# Designing a minibinder against a bromo domain-containing protein from Digenea

Target, the bromo domain-containing protein (possibly one domain of it): MATSRADITEVQLGRELLEALLSRANSHLTYLFMDEIDPEALGLRDYRKVVKEPMWLNKMIEKFSDGTYQNIREFVCDFRLMLLNCYRYNGVSSRIGRSAEKLELLFEQKLQLMSP

Starting design, a 63-residue minibinder: MSEAEKIIIDIIVDILIEIVLVLLEIVEEAKENSEDDEEEEEEFEEILEMLKAILKKLEYFRV

## The site

What does this surface offer a binder? On the target, Arg24, His28, Tyr31 and Leu32 share the site with Leu42, Asn90, Arg95, Ile96 and Ser99. It mixes greasy patches with two exposed positive charges.

The starting binder meets it with two helices. On helix 1, Asp10 and Asp14 form salt bridges with target Arg95, where Val13 and Ile17 also pack. Leu21 rests on His28, Leu24 on Tyr31, and Glu32 pairs with Arg24. On helix 2, Lys52, Leu55 and Lys56 cover Tyr31 and Leu32, Lys57 hydrogen-bonds to the backbone of Ala41, and Glu59 and Tyr60 reach toward Ser99, Leu42, Leu44, Asn90 and Ile96.

Structures and verdicts alike come from computation, not from measurement, so real binding remains unknown. Each step mutates the best design so far, and its mutations are kept only if the result ranks higher.

## The Leu32 patch and its flanks

Step 1. What happens with phenylalanine in place of Ile17 and proline in place of Leu55? Ile17 packs on target Arg95, Leu55 on Tyr31 and Leu32.

Prediction: affinity is far lower, and the best design so far stands. The model settles on no reliable pose, so no new contacts can be read. Proline fits poorly inside a helix, which may be part of the cause.

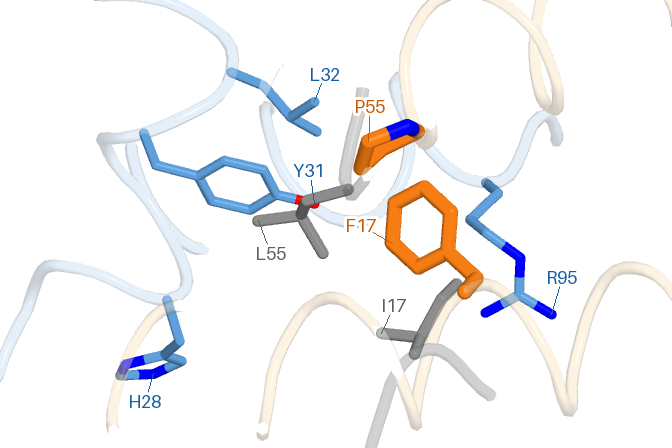
Phenylalanine in place of Ile17 and proline in place of Leu55 (old side chains gray, new ones orange), near target His28, Tyr31, Leu32 and Arg95 (blue). The close-ups each come from a single predicted structure, whose polar contacts are dashed; only those that persist from model to model count as bonds in the text.

Step 2. Can helix 2 take tryptophan in place of Lys56, with methionine in place of Arg62? Lys56 packs on target Leu32; Arg62, in the loop, makes only slight contact with Asn90.

Prediction: the variant is far inferior by the score and is dropped. Its placement is too uncertain to show contacts. Tryptophan is much bulkier than lysine, so crowding is a plausible reason.

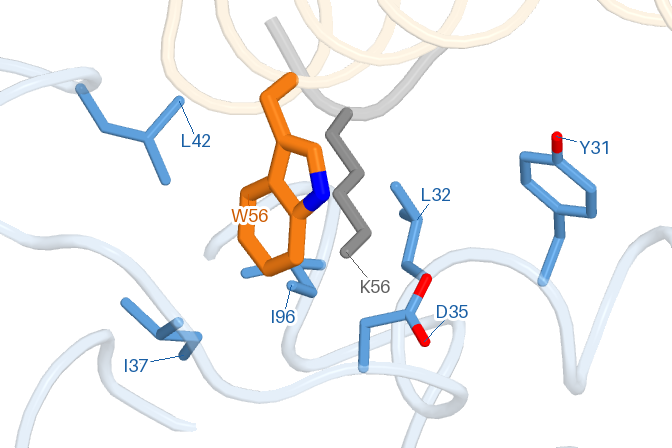
Tryptophan in place of Lys56, near target Tyr31, Leu32, Leu42 and Ile96.

Step 3. What do lysine in place of Glu32, glutamate in place of Lys56 and phenylalanine in place of Tyr60 do together? Glu32 pairs with target Arg24, Lys56 packs on Leu32, and Tyr60 covers Leu42, Leu44, Asn90 and Ile96.

Prediction: this is expected to be a much weaker binder, and nothing carries forward. No trustworthy pose emerges. Lys32 would bring a positive charge toward Arg24, a likely but unproven contributor.

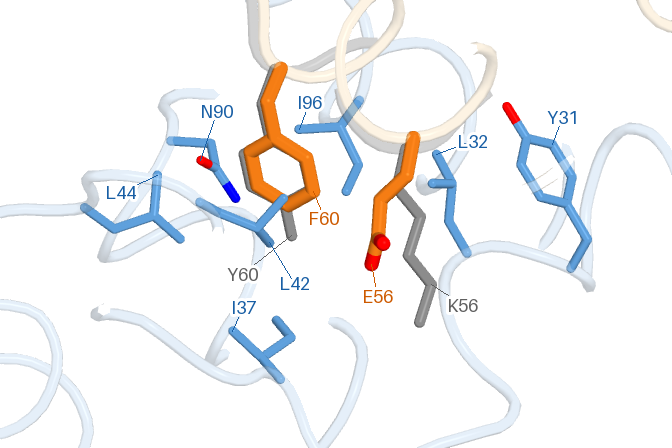
Glutamate in place of Lys56 and phenylalanine in place of Tyr60, near target Leu32, Leu42, Leu44, Asn90 and Ile96.

Step 4. What if valine takes the place of Leu24 and arginine the place of Lys52? Both original residues pack on target Tyr31.

Prediction: affinity is lower, though not drastically, and the best design so far is unchanged. Arg52 keeps Tyr31, adds Met34 and forms a salt bridge with Asp35. Val24 loses its steady contact, Leu55 leaves Leu32, and Glu59 loses its hydrogen bond to Ser99. Valine is smaller than leucine, which may explain the gap at Tyr31.

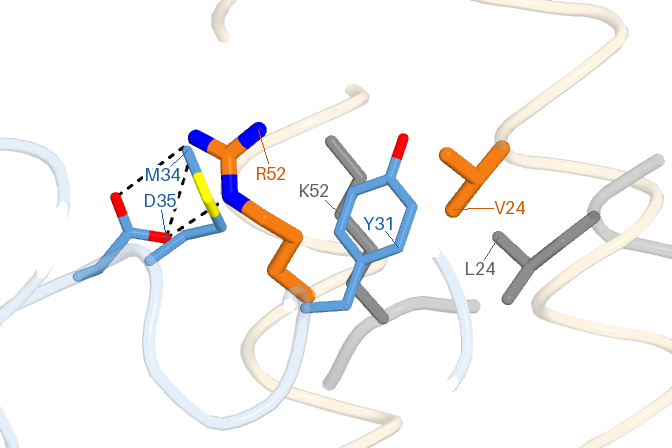
Valine in place of Leu24 and arginine in place of Lys52, near target Tyr31, Met34 and Asp35.

Step 5. How does the site receive methionine in place of Ile17, glutamate in place of Leu55 and valine in place of Arg62? The originals pack on target Arg95, pack on Tyr31 and Leu32, and graze Asn90, respectively.

Prediction: the score falls a long way, and the mutations are discarded. The pose is unreliable. Glutamate puts a charge where leucine met a largely greasy patch, a probable handicap.

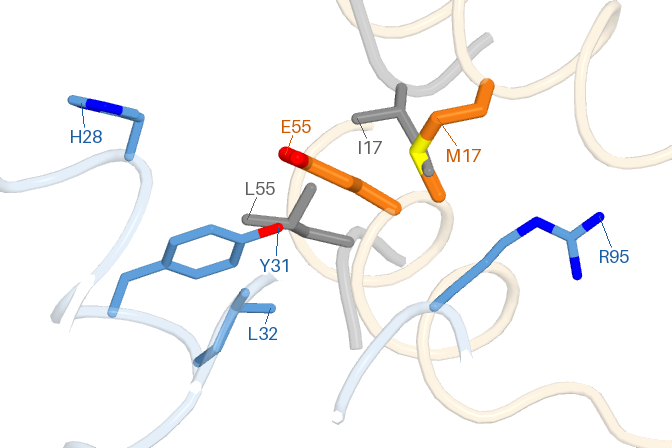
Methionine in place of Ile17 and glutamate in place of Leu55, near target His28, Tyr31, Leu32 and Arg95.

Step 6. What about alanine in place of Glu29 and arginine in place of Leu55? Glu29 has only marginal contact with target Arg24; Leu55 packs on Tyr31 and Leu32.

Prediction: the variant is inferior by the score, and the best design so far stays. Arg55 hydrogen-bonds to the backbone of His28 and still packs on Leu32, while Lys56 gains Leu42. Yet Leu24 and Glu28 both lose their contacts with Tyr31, and Ala29 touches nothing steadily. Those losses may outweigh the gains.

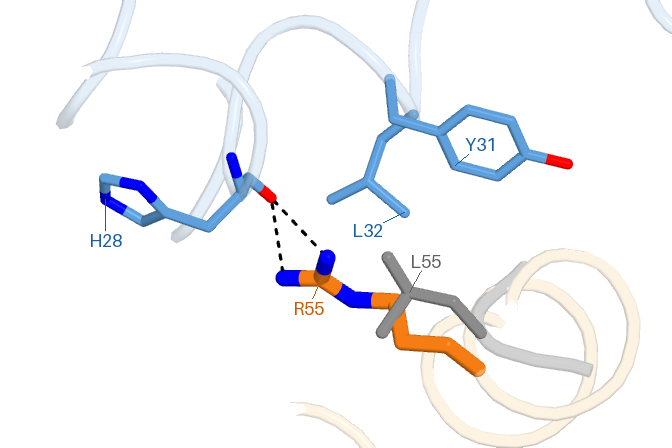
Arginine in place of Leu55, near target His28, Tyr31 and Leu32.

## Around Tyr31 and Arg95

Step 7. Do tyrosine in place of Glu25, aspartate in place of Glu28 and methionine in place of Tyr60 suit the site? Glu25 lies near target Arg24, Glu28 hydrogen-bonds to Tyr31, and Tyr60 packs on Leu42, Leu44, Asn90 and Ile96.

Prediction: a far weaker binder is expected, so none of the three is kept. The contacts cannot be resolved. Methionine lacks both the ring and the hydroxyl of tyrosine, which may matter here.

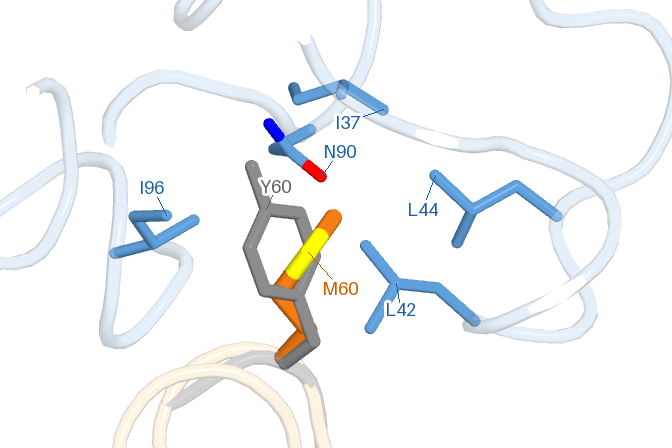
Methionine in place of Tyr60, near target Ile37, Leu42, Leu44, Asn90 and Ile96.

Step 8. What follows from leucine in place of Ile17, phenylalanine in place of Leu21 and arginine in place of Leu55? These positions pack on target Arg95, on His28, and on Tyr31 and Leu32.

Prediction: affinity drops severely, and the design is set aside. With no dependable pose, the cause stays open; positions 17 and 21 both remain hydrophobic, so lost greasiness there is not the answer.

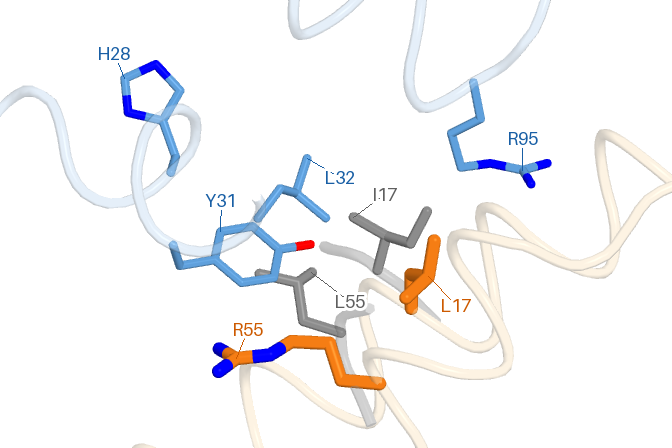
Leucine in place of Ile17 and arginine in place of Leu55, near target His28, Tyr31, Leu32 and Arg95.

Step 9. Can isoleucine replace Asp14 while arginine replaces Lys52 and glutamine replaces Lys56? Asp14 pairs with target Arg95, Lys52 packs on Tyr31, and Lys56 packs on Leu32.

Prediction: affinity is about the same, so the best design so far remains as it was. Ile14 has no steady contact, and Asp10, Val13 and Ile17 also let go of Arg95. In exchange, Arg52 packs on Met34 and pairs with Asp35, Gln56 and Lys57 pack on Leu42, and Leu21 and Glu59 reach Tyr31. New contacts seem to offset the lost ones.

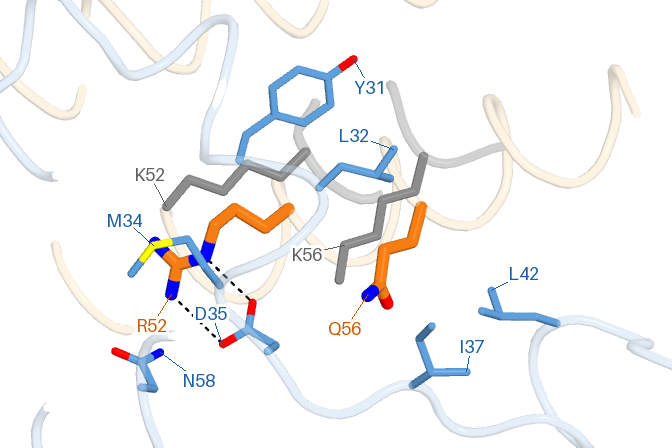
Arginine in place of Lys52 and glutamine in place of Lys56, near target Tyr31, Met34, Asp35 and Leu42.

Step 10. What if glutamine stands in place of Asp10 and tryptophan in place of Glu28? Asp10 forms a salt bridge with target Arg95, and Glu28 a hydrogen bond to Tyr31.

Prediction: the pair is far inferior by the score and goes no further. No firm pose is found. Each mutation removes a negative charge near a target arginine, a reasonable suspect.

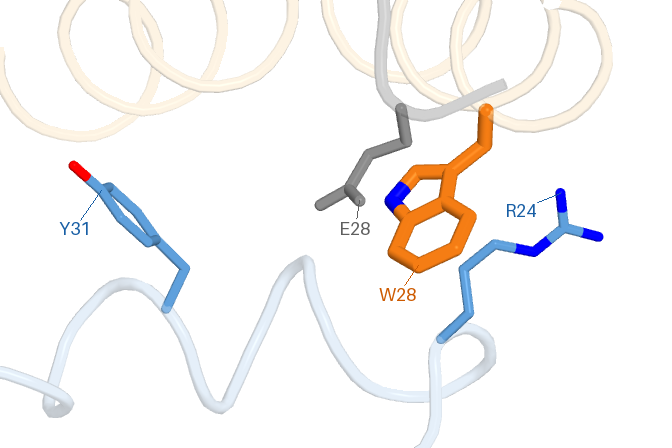
Tryptophan in place of Glu28, near target Arg24 and Tyr31.

Step 11. How do lysine in place of Asp10, histidine in place of Glu29 and isoleucine in place of Lys52 fare? The first position pairs with target Arg95, the second sits near Arg24, and the third packs on Tyr31.

Prediction: affinity is much lower, and the mutations are abandoned. The interface cannot be modelled with confidence. Lys10 would set like charges against each other at Arg95, which probably hurts.

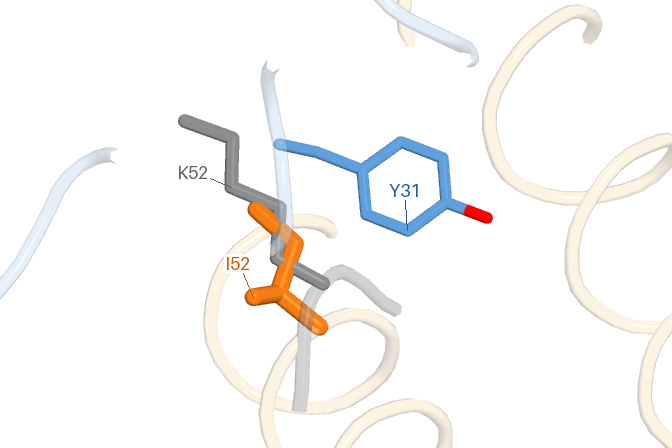
Isoleucine in place of Lys52, near target Tyr31.

## From Arg95 to Ser99

Step 12. What is the effect of glycine in place of Asp10, aspartate in place of Glu29 and lysine in place of Glu59? Asp10 pairs with target Arg95, Glu29 skims Arg24, and Glu59 packs on Leu32 and Arg95 and hydrogen-bonds to Ser99.

Prediction: a far weaker binder is expected, and the previous best holds. Again the pose is too doubtful to read. A positive Lys59 near Arg95 is one likely problem.

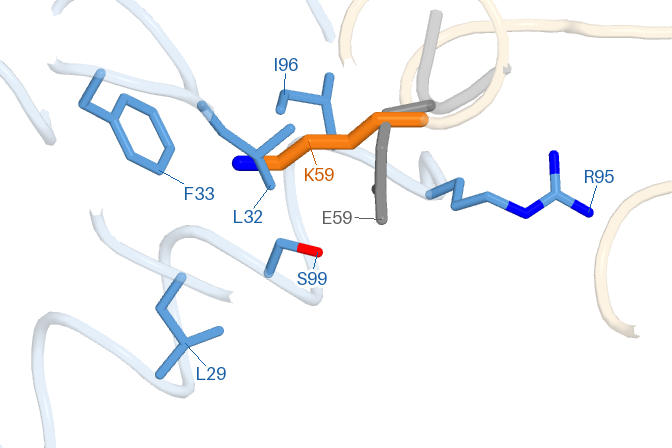
Lysine in place of Glu59, laid onto the earlier design's pose, near target Leu32, Arg95, Ile96 and Ser99.

Step 13. Do closer relatives work: glutamate in place of Asp14, arginine in place of Lys56, histidine in place of Arg62? The originals pair with target Arg95, pack on Leu32 and lightly meet Asn90.

Prediction: the score is far lower, and all three are rejected. Charge is preserved at positions 14 and 56, and without a credible pose the contacts do not explain the fall.

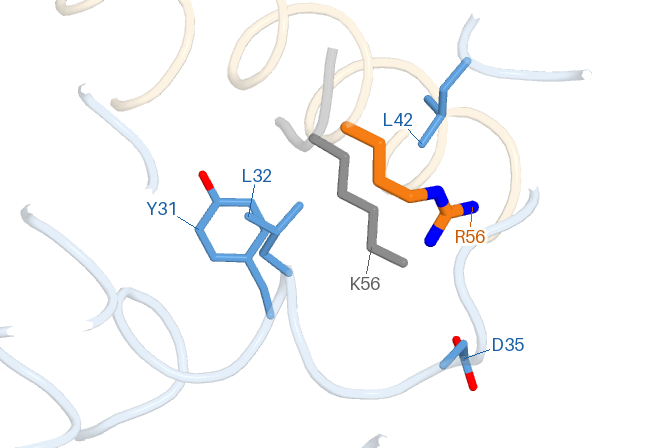
Arginine in place of Lys56, near target Tyr31, Leu32, Asp35 and Leu42.

Step 14. Is aspartate an adequate stand-in for Glu59, with asparagine in place of Glu29? Glu59 packs on target Leu32 and Arg95 and hydrogen-bonds to Ser99; Glu29 is only near Arg24.

Prediction: affinity is far lower, and the design is not adopted. No secure pose supports it. Aspartate keeps the charge but is shorter, so it may not reach as well.

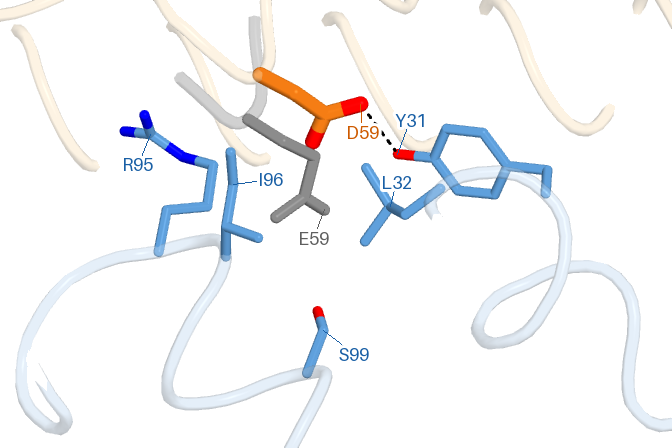
Aspartate in place of Glu59, near target Leu32, Arg95, Ile96 and Ser99.

Step 15. What happens with isoleucine in place of Leu21, arginine in place of Glu59 and lysine in place of Tyr60? Leu21 packs on target His28, Glu59 meets Leu32, Arg95 and Ser99, and Tyr60 covers Leu42, Leu44, Asn90 and Ile96.

Prediction: this variant is far inferior by the score, and the best design so far survives. Its contacts are unresolved. Arg59 would face Arg95 with like charge, a likely penalty.

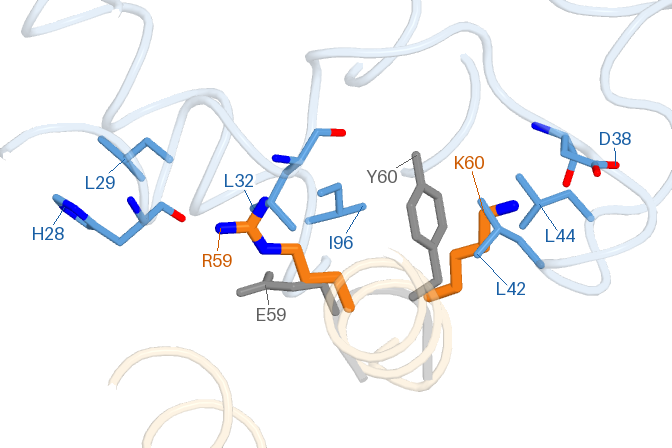
Arginine in place of Glu59 and lysine in place of Tyr60, laid onto the earlier design's pose, near target Leu32, Leu42, Leu44 and Ile96.

## The His28 and Arg24 side

Step 16. What do lysine in place of Ile11, alanine in place of Glu35 and glutamine in place of Leu55 bring? Ile11 and Glu35 have no steady target contact; Leu55 packs on target Tyr31 and Leu32.

Prediction: affinity is higher, and all three mutations carry forward. Gln55 hydrogen-bonds to the backbone of His28 and keeps Leu32. Glu28 gains a salt bridge with Arg24, and Lys56 adds Leu42. Lys11 and Ala35 still touch nothing steadily. Glutamine may suit position 55 because it is polar yet uncharged, but its share of the gain is not isolated.

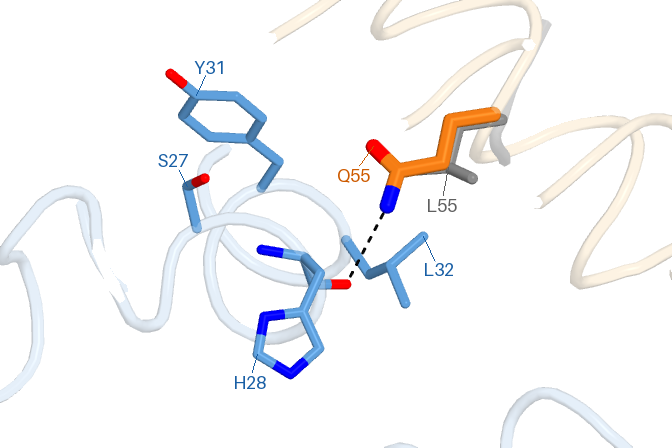
Glutamine in place of Leu55, near target Ser27, His28, Tyr31 and Leu32.

Step 17. Starting from that new best, what do aspartate in place of Glu29 and leucine in place of Lys56 do? Glu29 makes slight contact with target Arg24, and Lys56 packs on Leu32 and Leu42.

Prediction: the variant is superior by the score, and both mutations are kept. Asp29 and Glu25 now form salt bridges with Arg24, Leu56 holds the same two leucines, and Tyr60 packs on Asn90. A hydrophobic side chain suits a leucine-lined patch, a sensible inference, though the two mutations are not separated.

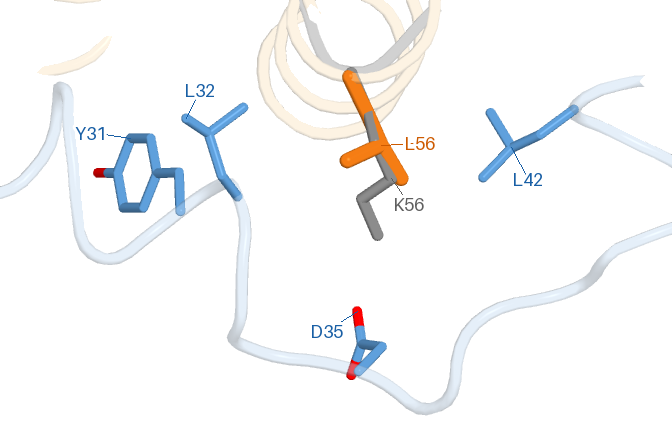
Leucine in place of Lys56, near target Tyr31, Leu32, Asp35 and Leu42.

## The complete interface

The overall best is the design from step 17, with Lys11, Asp29, Ala35, Gln55 and Leu56. It is predicted to be a far stronger binder than the start, with a confidently modelled interface.

Final design: MSEAEKIIIDKIVDILIEIVLVLLEIVEDAKENSADDEEEEEEFEEILEMLKAIQLKLEYFRV

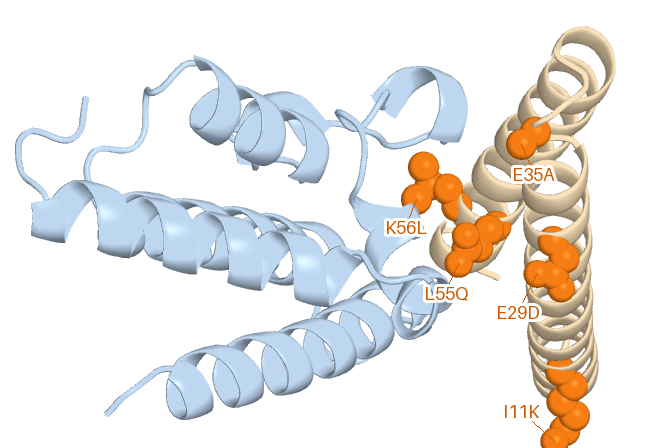
The whole final complex, target pale blue and binder pale orange, with side chains that differ from the start as orange spheres.

## What this target wants from a binder

Which lessons hold up? Every step combines mutations, so these are tendencies the predictions favor, not isolated effects.

Target Arg24 and Arg95 call for acids. In the final model, Glu25, Glu28, Asp29 and Glu32 gather around Arg24, while Asp10 and Asp14 pair with Arg95. Every set that removes the acid at position 10 scores far worse. Position 14 is less clear: isoleucine there is tolerated in one combination, while glutamate appears in a failing one. Aspartate at position 29 likewise appears in both a poor set and the best one.

The middle of helix 2 needs side chains matched to Leu32, Leu42 and the His28 backbone. Glutamine at position 55 and leucine at 56 appear in the best design; proline, glutamate and arginine at 55, and tryptophan, glutamate and arginine at 56, appear only in weaker sets.

Glu59 and Tyr60 are best left alone. Every set that changes either one scores far worse, even with aspartate or phenylalanine as the substitute. Keep hydrophobic Val13, Ile17, Leu21 and Leu24 along helix 1, and avoid placing positive charge beside the target's arginines.